The target is a bacterial HK97 gp10 family phage protein, with this sequence: MGTKVKVALYPNKIRKLQEIAQKAFELTVEAVLSDIRMSQTVPKNTGELERSGFVEIDVKKMVAKIIFDEPYARRLYWHPEYDFRQDKNQYAGGLWMQTYIDGEKRHFVKETYGKFLKQLGGGLVT

The starting design is a minibinder of 78 residues: LVLYLAFNPRPNPKPGGKGDDGSELRFEMTVALLEVLRDAGELTKEQLEEFKRRFREAEDDDEFFEVYDDLLRFLEEQ

Predicted complex (target, then binder):
């Protein structure tokens, strides 16, 4: 019944979509680091390891790193069999980032990214 | 110690992880983008499934970004 009207998206809207996707990616990476800290999974005595975490983002390549910059980080991460004190971080153990890759939180990244896309894209996509 | 999260897939530089070395995270984020576009009326369900299939079948960064560029061109032409 209607003639289909071809409507081109304005170039500004496509550029804004790309910017929203990038911003949502940045926010998602920060949210992962925050969730790691709040999950009480990082080995903790004085909190130096947990506080050492930070994010580096290459915006042009859309690549991000979550980095724990303590001399012991790699050792503790790859040795989940160590006895970790759990009176400060209740779930302290190794592999505190692996759960987002193939563990219980494997959906966290997708769900968080989708949420930020919707929040940021309200002016662009609707 | 570094965890790589990329829109472009990259091998995880750490040894011997199980399964996904970053490619599943990229695909899952891409699906989230497609779902937002579908919900906004920019893609039909059939178009979403076709783009999802093409993204999943991409074997390297070049193929992935070819699909991404096709998606953007499709959106421009509407």
């Amino acid at each position: 019944m209607g003639t289909k009207v071809k409507v081109a998206l304005y170039p500004n809207k496509i550029r804004k979509l790309q910017e929203i996707a990038q911003k949502a990616f940045e926010l998602t990476v920060e949210a992962v680091l925050s969730d790691i800290r709040m999950s009480q999974t990082v080995p903790k005595n004085t909190g130096e390891l947990e506080r050492s975490g930070f994010v580096e983002i290459d915006v042009k390549k859309m690549v991000a790193k979550i980095i724990f910059d303590e001399p012991y980080a790699r050792r503790l991460y790859w040795h989940p069999e160590y006895d970790f004190r759990q009176d400060k971080n209740q779930y302290a153990g190794g592999l505190w980032m692996q759960t987002y890759i193939d563990g219980e939180k494997r959906h966290f990244v997708k769900e968080t990214y989708g949420k930020f896309l919707k929040q940021l894209g309200g002016g662009l996509v609707t | 110690l570094v965890l790589y999260l990329a829109f472009n897939p990259r091998p995880n530089p750490k040894p011997g992880g199980k399964g996904d070395d970053g490619s599943e995270l990229r695909f899952e984020m891409t699906v989230a983008l497609l779902e937002v576009l579908r919900d906004a009326g920019e893609l039909t369900k059939e178009q979403l499934e076709e783009f999802k299939r093409r993204f999943r079948e991409a074997e390297d960064d070049d193929e992935f970004f070819e699909v991404y560029d096709d998606l953007l061109r499709f959106l421009e032409e509407q």

The site has two main parts. One is an exposed target strand, M62 to F68, which pairs through backbone hydrogen bonds with the binder's first strand, antiparallel in the starting design. The other is a helical surface, where target F25, V109, Y113 and L117 offer nonpolar contact to the binder's first helix and target K110 offers a positive charge. Off to one side, the binder's third helix meets target Q18.

All structures and binding changes here come from a model's predictions and scoring, not from measurement. Each candidate is made from the best design so far, called the parent sequence, and every substitution is in the binder.

We begin with E76I in the third helix, where the glutamate only grazes target I14. The candidate is inferior by the score and is dropped. The isoleucine packs against target Y10 and I14, and binder F7 gains target F25, but binder L3 loses target I66. Added nonpolar contact at the edge may not make up for looser packing along the strand.

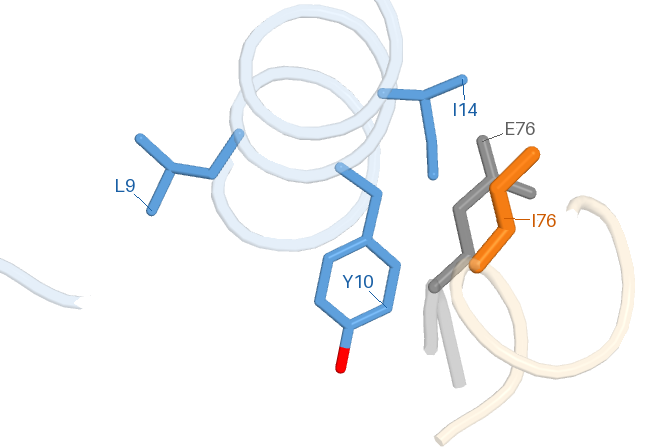
E76I beside target L9, Y10 and I14, with the old side chain gray, the new one orange and target residues blue. Dashes in these pictures mark polar contacts in a single prediction; the text follows the consensus of the predictions, so the two can differ.

The next candidate combines M29N with E76Q. Binder M29, in the first helix, rests against target F25, V109 and Y113, while E76 has only its light touch on target I14. A far weaker binder is expected, and the model cannot place it reliably. The likely cause is a short, polar asparagine facing a hydrophobic patch, although the two substitutions are not separated here.

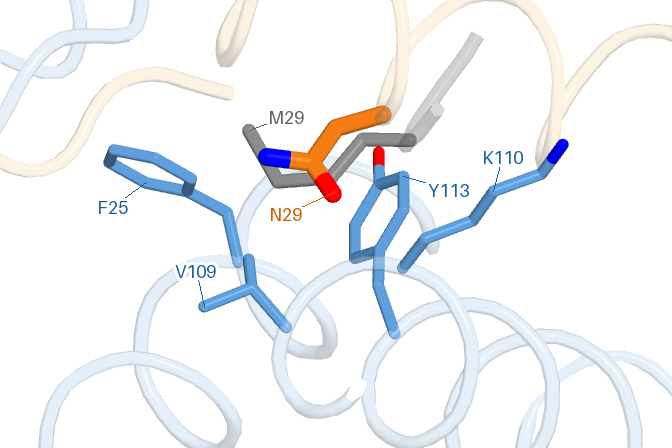
M29N with target F25, V109, K110 and Y113.

M29L with E76P alters the same two positions and their contacts. This too is far inferior by the score, with no trustworthy pose. Leucine is hydrophobic, but its branched shape may not fit where flexible methionine does. Proline could also disturb the third helix, so the result does not show that leucine alone is unacceptable.

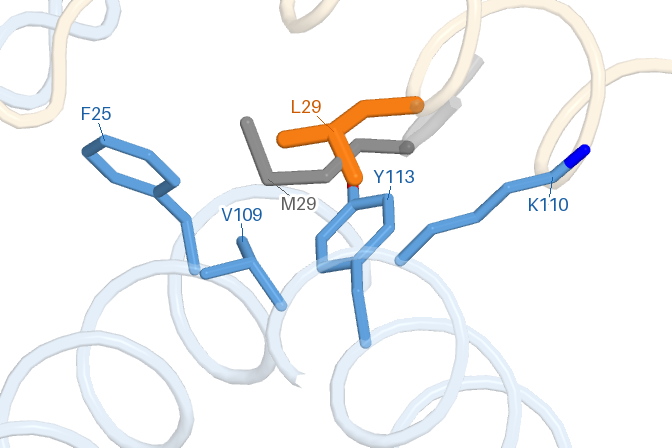
M29L with target F25, V109, K110 and Y113.

Y4E and D21G change a strand tyrosine that lies against target K65 and a first-helix aspartate with no lasting target contact. The score hardly moves, and the starting design remains the parent sequence. Binder E4 packs against target V63, while binder L3 loses target I66. The aromatic ring at position 4 seems dispensable in this pose.

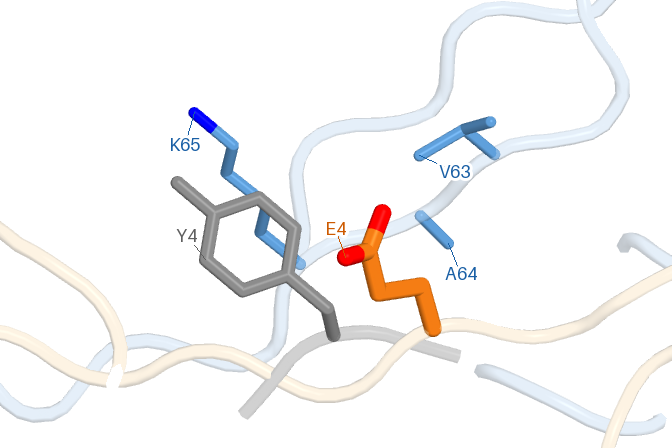
Y4E beside target V63, A64 and K65.

Now consider F7M with E24K. Binder F7 both packs against target M62 and shares a backbone hydrogen bond with it, whereas E24, in the first helix, has no steady partner. This candidate is expected to be a stronger binder and becomes the parent sequence. The pose shifts, M7 only brushes target M62, and K24 hydrogen-bonds to the backbone of target I101. Lysine can donate a hydrogen bond to a carbonyl, as a charged glutamate cannot. That is a plausible source of the gain, but the credit belongs to the pair.

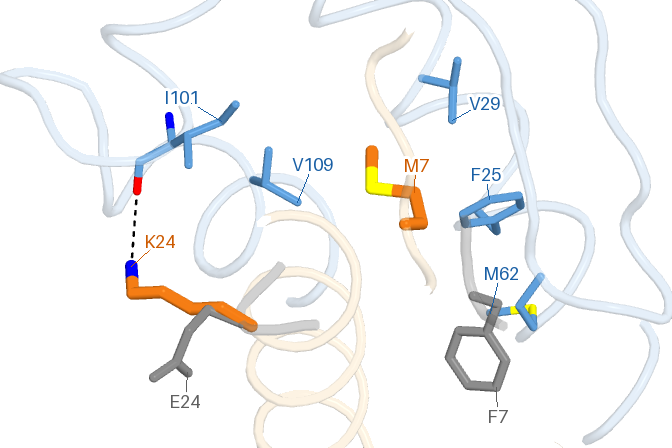
F7M and E24K, with the old binder laid onto the new pose, among target F25, V29, M62, I101 and V109.

L5F enlarges a strand residue that contacts target I66. Predicted binding is about the same, so the substitution is not kept. The phenylalanine reaches target I66, M97, Y100 and I101. The pose also changes: binder L1 now meets target M62 and Y113, and binder V2 pairs with the backbone of target M62. The binder's N terminus thus lies at the opposite end of the target strand from where it began, which suggests that the strand has turned around. These new contacts bring no clear advantage by themselves.

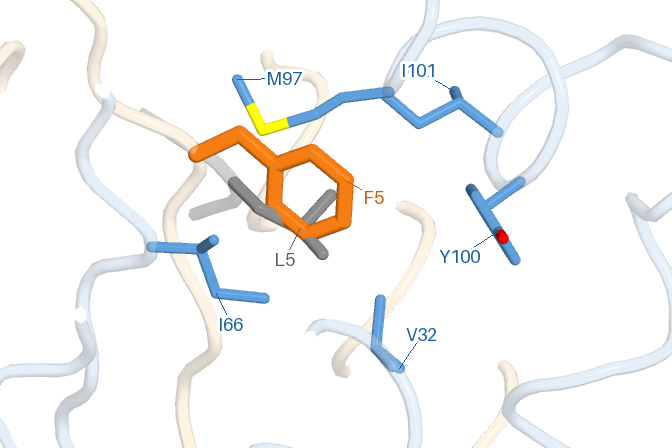
L5F among target V32, I66, M97, Y100 and I101.

L1S comes with E35L. In the parent sequence, the terminal L1 lightly touches target I67, F68 and A73, and E35 in the first helix forms a salt bridge with target K110. The prediction is a weaker binder. In a shifted pose, S1 skims target E70 and P71, and L35 has no steady contact. Losing the charge pair is a reasonable explanation, though the serine may contribute.

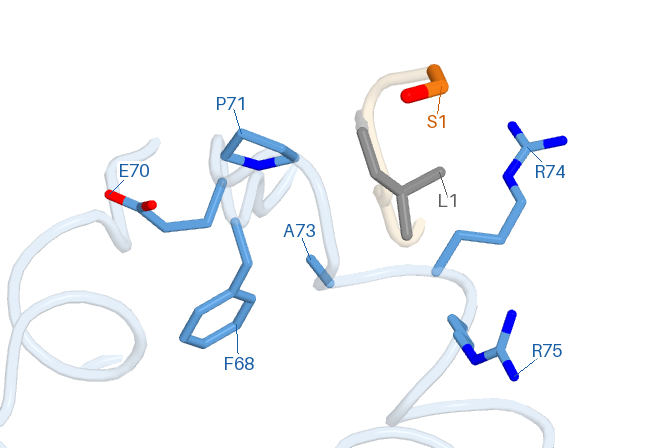
L1S near target F68, E70, P71, A73, R74 and R75.

Another candidate joins L5F to E28D. Binder L5 contacts target I66, and E28, in the first helix, is just within reach of target R106 and K110. The pair is superior by the score, and both substitutions enter the parent sequence. F5 packs against target V32, I66, M97 and I101, a nonpolar cluster suited to an aromatic ring. Binder L1 again moves to target M62 and Y113, and binder V2 pairs with target M62. Since L5F alone was neutral, E28D appears to make the difference, at least alongside F5. Its contacts do not explain why, as D28 touches the same two residues just as lightly.

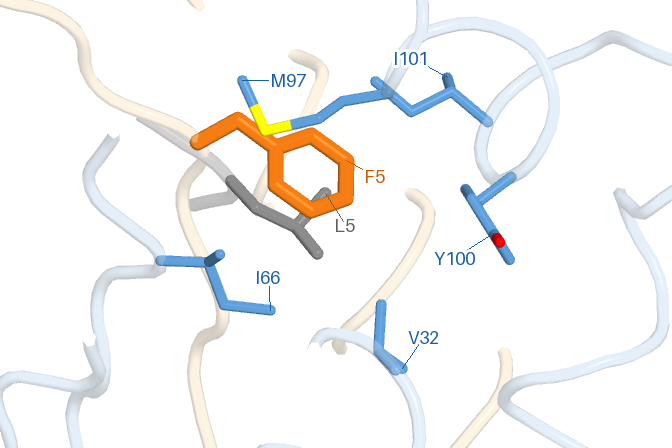
L5F, here made with E28D, among target V32, I66, M97, Y100 and I101.

L1A and F5Y alter two well-packed residues. Binder L1 lies against target F25, M62 and Y113, and F5 sits in the cluster just described. By the score this is roughly a tie, and the parent sequence stays. The pose shifts, A1 has no steady contact, and Y5 only grazes target A64. Other strand contacts disappear, while binder K24 gains packing against target I101. The contacts do not explain why so much loss costs so little.

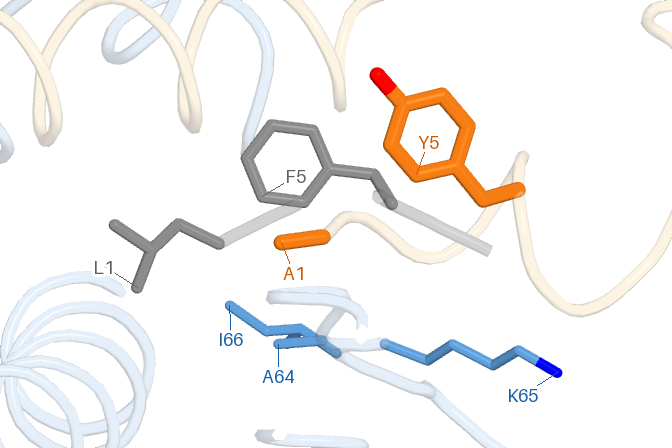
F5Y and L1A, with the old binder laid onto the new pose, beside target A64, K65 and I66.

A32N replaces a small first-helix residue that sits against target K110. The candidate is expected to be a much weaker binder, and no dependable complex emerges. Alanine probably lets the helix approach the target closely. Asparagine is larger, more polar and less favorable in a helix, and any of these properties could upset that fit.

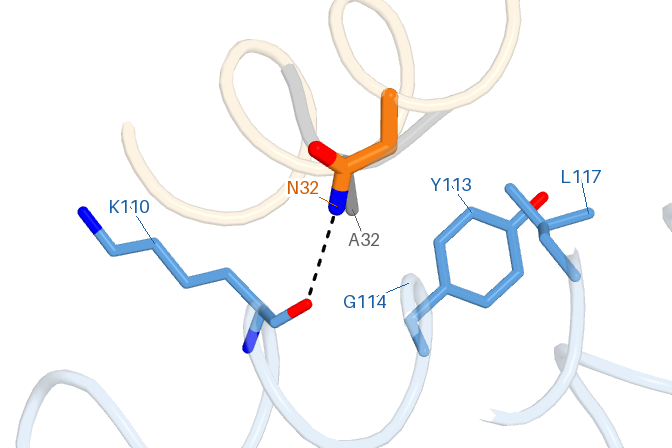
A32N with target K110, Y113, G114 and L117.

N8H is paired with M29S. Binder N8, in the loop after the strand, hydrogen-bonds to target D69 and to the backbone of target F68, while M29 covers target F25, V109 and Y113. The result is far inferior by the score, and its placement is uncertain. Histidine may disrupt the loop's bonds, and serine would leave the hydrophobic patch largely unfilled. All three replacements of M29 accompany large losses, which implicates that position even though each came with a second substitution.

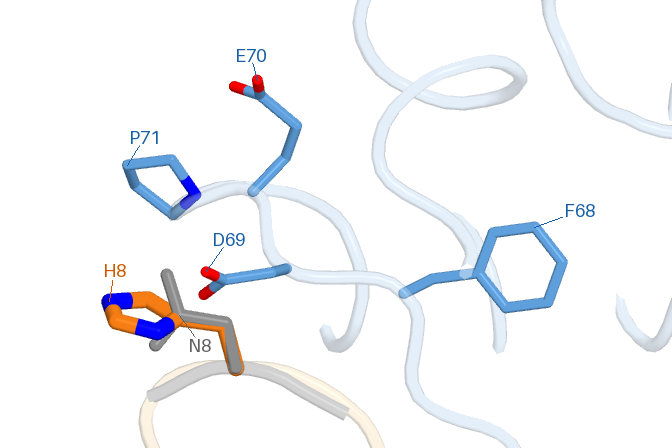
N8H beside target F68, D69, E70 and P71.

Next come K24R and L75A. Binder K24 hydrogen-bonds to the backbone of target I101 and R106, and L75, in the third helix, lightly touches target K13, I14 and L17. A weaker binder is predicted. R24 keeps only the bond to target I101, and A75 no longer reaches target I14. Binder L1 also leaves target F25, M62 and Y113 for target F68, Y77 and W96, much as in the starting pose. Either the bulkier charged group or the smaller nonpolar side chain could be responsible.

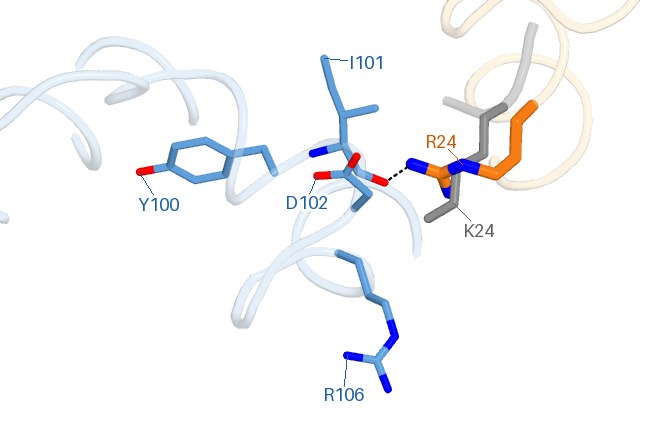
K24R near target Y100, I101, D102 and R106.

L1S with L33M changes the terminal leucine, which contacts target F25, M62 and Y113, and a first-helix leucine that contacts target L117. Expected binding is essentially unchanged, and neither substitution is carried forward. M33 still packs against target L117, as might be expected of a similar hydrophobic residue. S1 loses its hold and several strand contacts go, but binder F65 gains target K61 and binder E76 gains target I14, which may compensate.

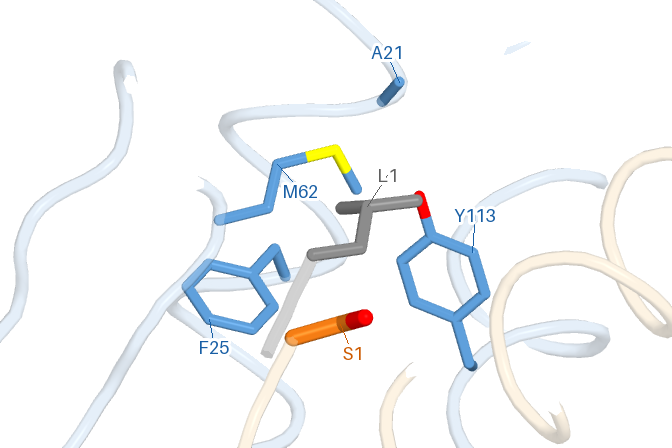
L1S with target A21, F25, M62 and Y113.

E76Q is now made alone, at a glutamate that in the current pose rests against target P11. This candidate is superior by the score and becomes the parent sequence. Q76 only skims target Y10 and I14. Elsewhere, binder L3, K24 and D28 gain packing against target K65, I101 and K110 respectively, while binder Y4 loses target V63. A neutral, polar residue may suit this edge better than charged glutamate or hydrophobic isoleucine, although isoleucine was tested in an earlier background. The result also points to M29N as the source of the earlier loss with E76Q.

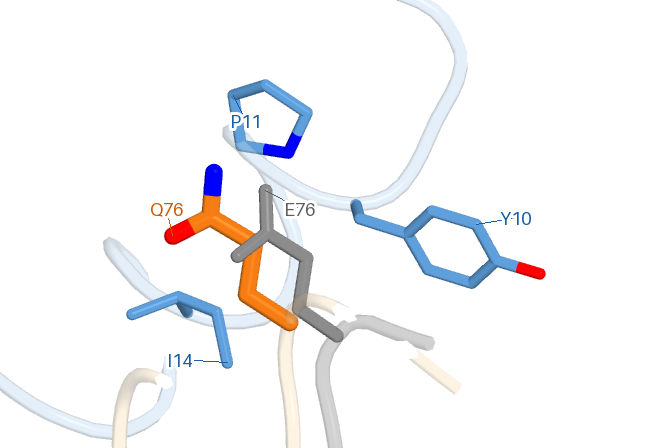
E76Q beside target Y10, P11 and I14.

E42L replaces a loop glutamate that forms a salt bridge with target K13. The score is about level, and the parent sequence is retained. L42 makes no steady contact, and binder L1 loses target F25. This salt bridge seems to contribute little, perhaps because water competes well for charges on a loop.

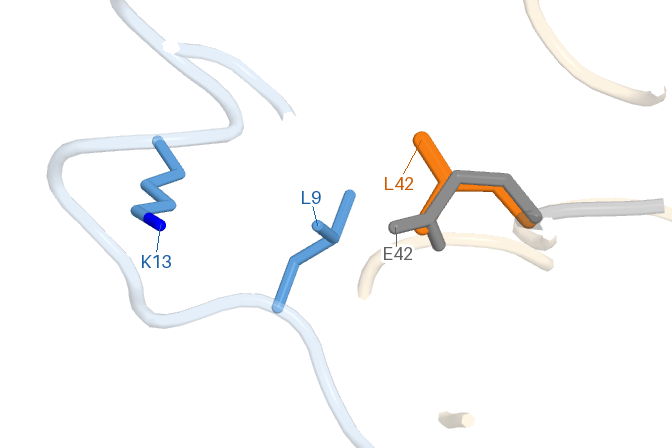
E42L near target L9 and K13.

L1S is then combined with L75V. Binder L1 packs against target F25, M62 and Y113, and L75 has light contact with target K13, I14 and L17. This one is expected to be a weaker binder. In the shifted pose, V75 packs against target L17 and its backbone hydrogen-bonds to target K13, but S1 merely brushes target V63. Binder V2 loses target M62 and V63, and binder L3 loses target K65. A loosened strand may be the cost, yet L1S was tolerated alongside L33M, so the serine cannot simply take the blame.

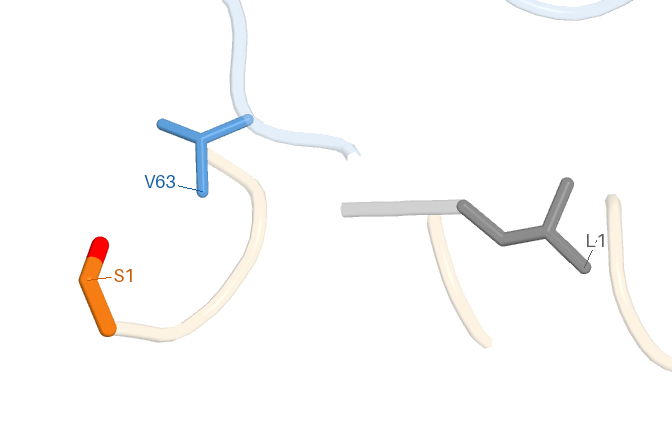
L1S, with the old binder laid onto the new pose, beside target V63.

L72M and Q78N change a third-helix leucine that contacts target I14 and Q18 and a terminal glutamine with no steady partner. The candidate is neither superior nor inferior by the score, and it is not adopted. M72 packs against target L17 instead, and N78 stays free. This surface apparently accepts either nonpolar side chain.

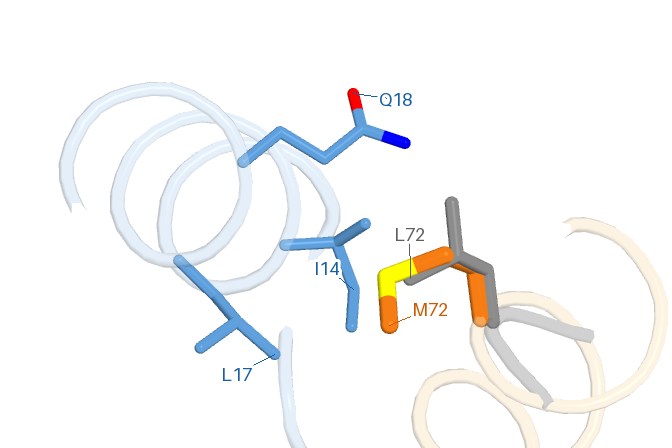
L72M with target I14, L17 and Q18.

The best design overall carries L5F, F7M, E24K, E28D and E76Q. It has a confidently modelled interface and is expected to be a far stronger binder than the starting design.

Its sequence is: LVLYFAMNPRPNPKPGGKGDDGSKLRFDMTVALLEVLRDAGELTKEQLEEFKRRFREAEDDDEFFEVYDDLLRFLQEQ

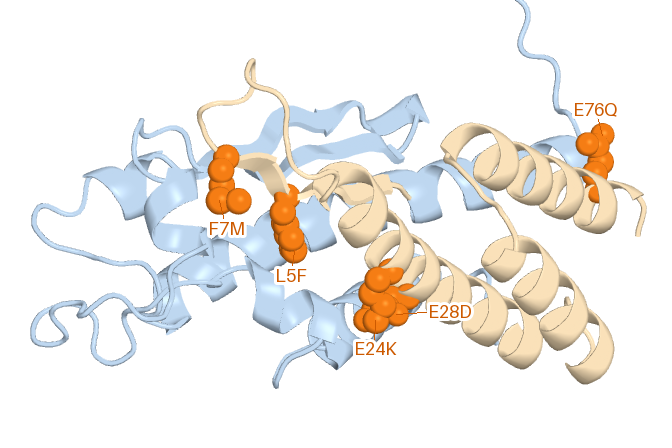
The whole final complex, with the target pale blue, the binder pale orange and side chains that differ from the start as orange spheres.

Against this target, the predictions favor a binder strand paired along target M62 to F68, running parallel in the best design, with nonpolar side chains filling the adjoining surface. Binder L3 meets target V29 and I66, F5 meets target V32, I66, M97, Y100 and I101, and M7 reaches target Y77 and M97. Binder N8 ends the pairing with hydrogen bonds to target F68 and D69. Leucine at binder position 1 packs well but is sometimes dispensable.

On the binder's first helix, the predictions favor methionine at 29 against target F25, V109 and Y113, a small alanine at 32, and leucine or methionine at 33 against target L117. Around this core, the favored design has K24 bonding to the target backbone, with D28 and E35 near target K110. On the third helix it has leucine at 75 and neutral glutamine at 76, while position 72 and loop position 42 are more forgiving.

The changes to avoid most are short polar residues at binder position 29 and a larger polar one at 32. Removing the charge at 35 or shrinking L75 also accompanies weaker predicted binding, though only paired substitutions support those two cautions.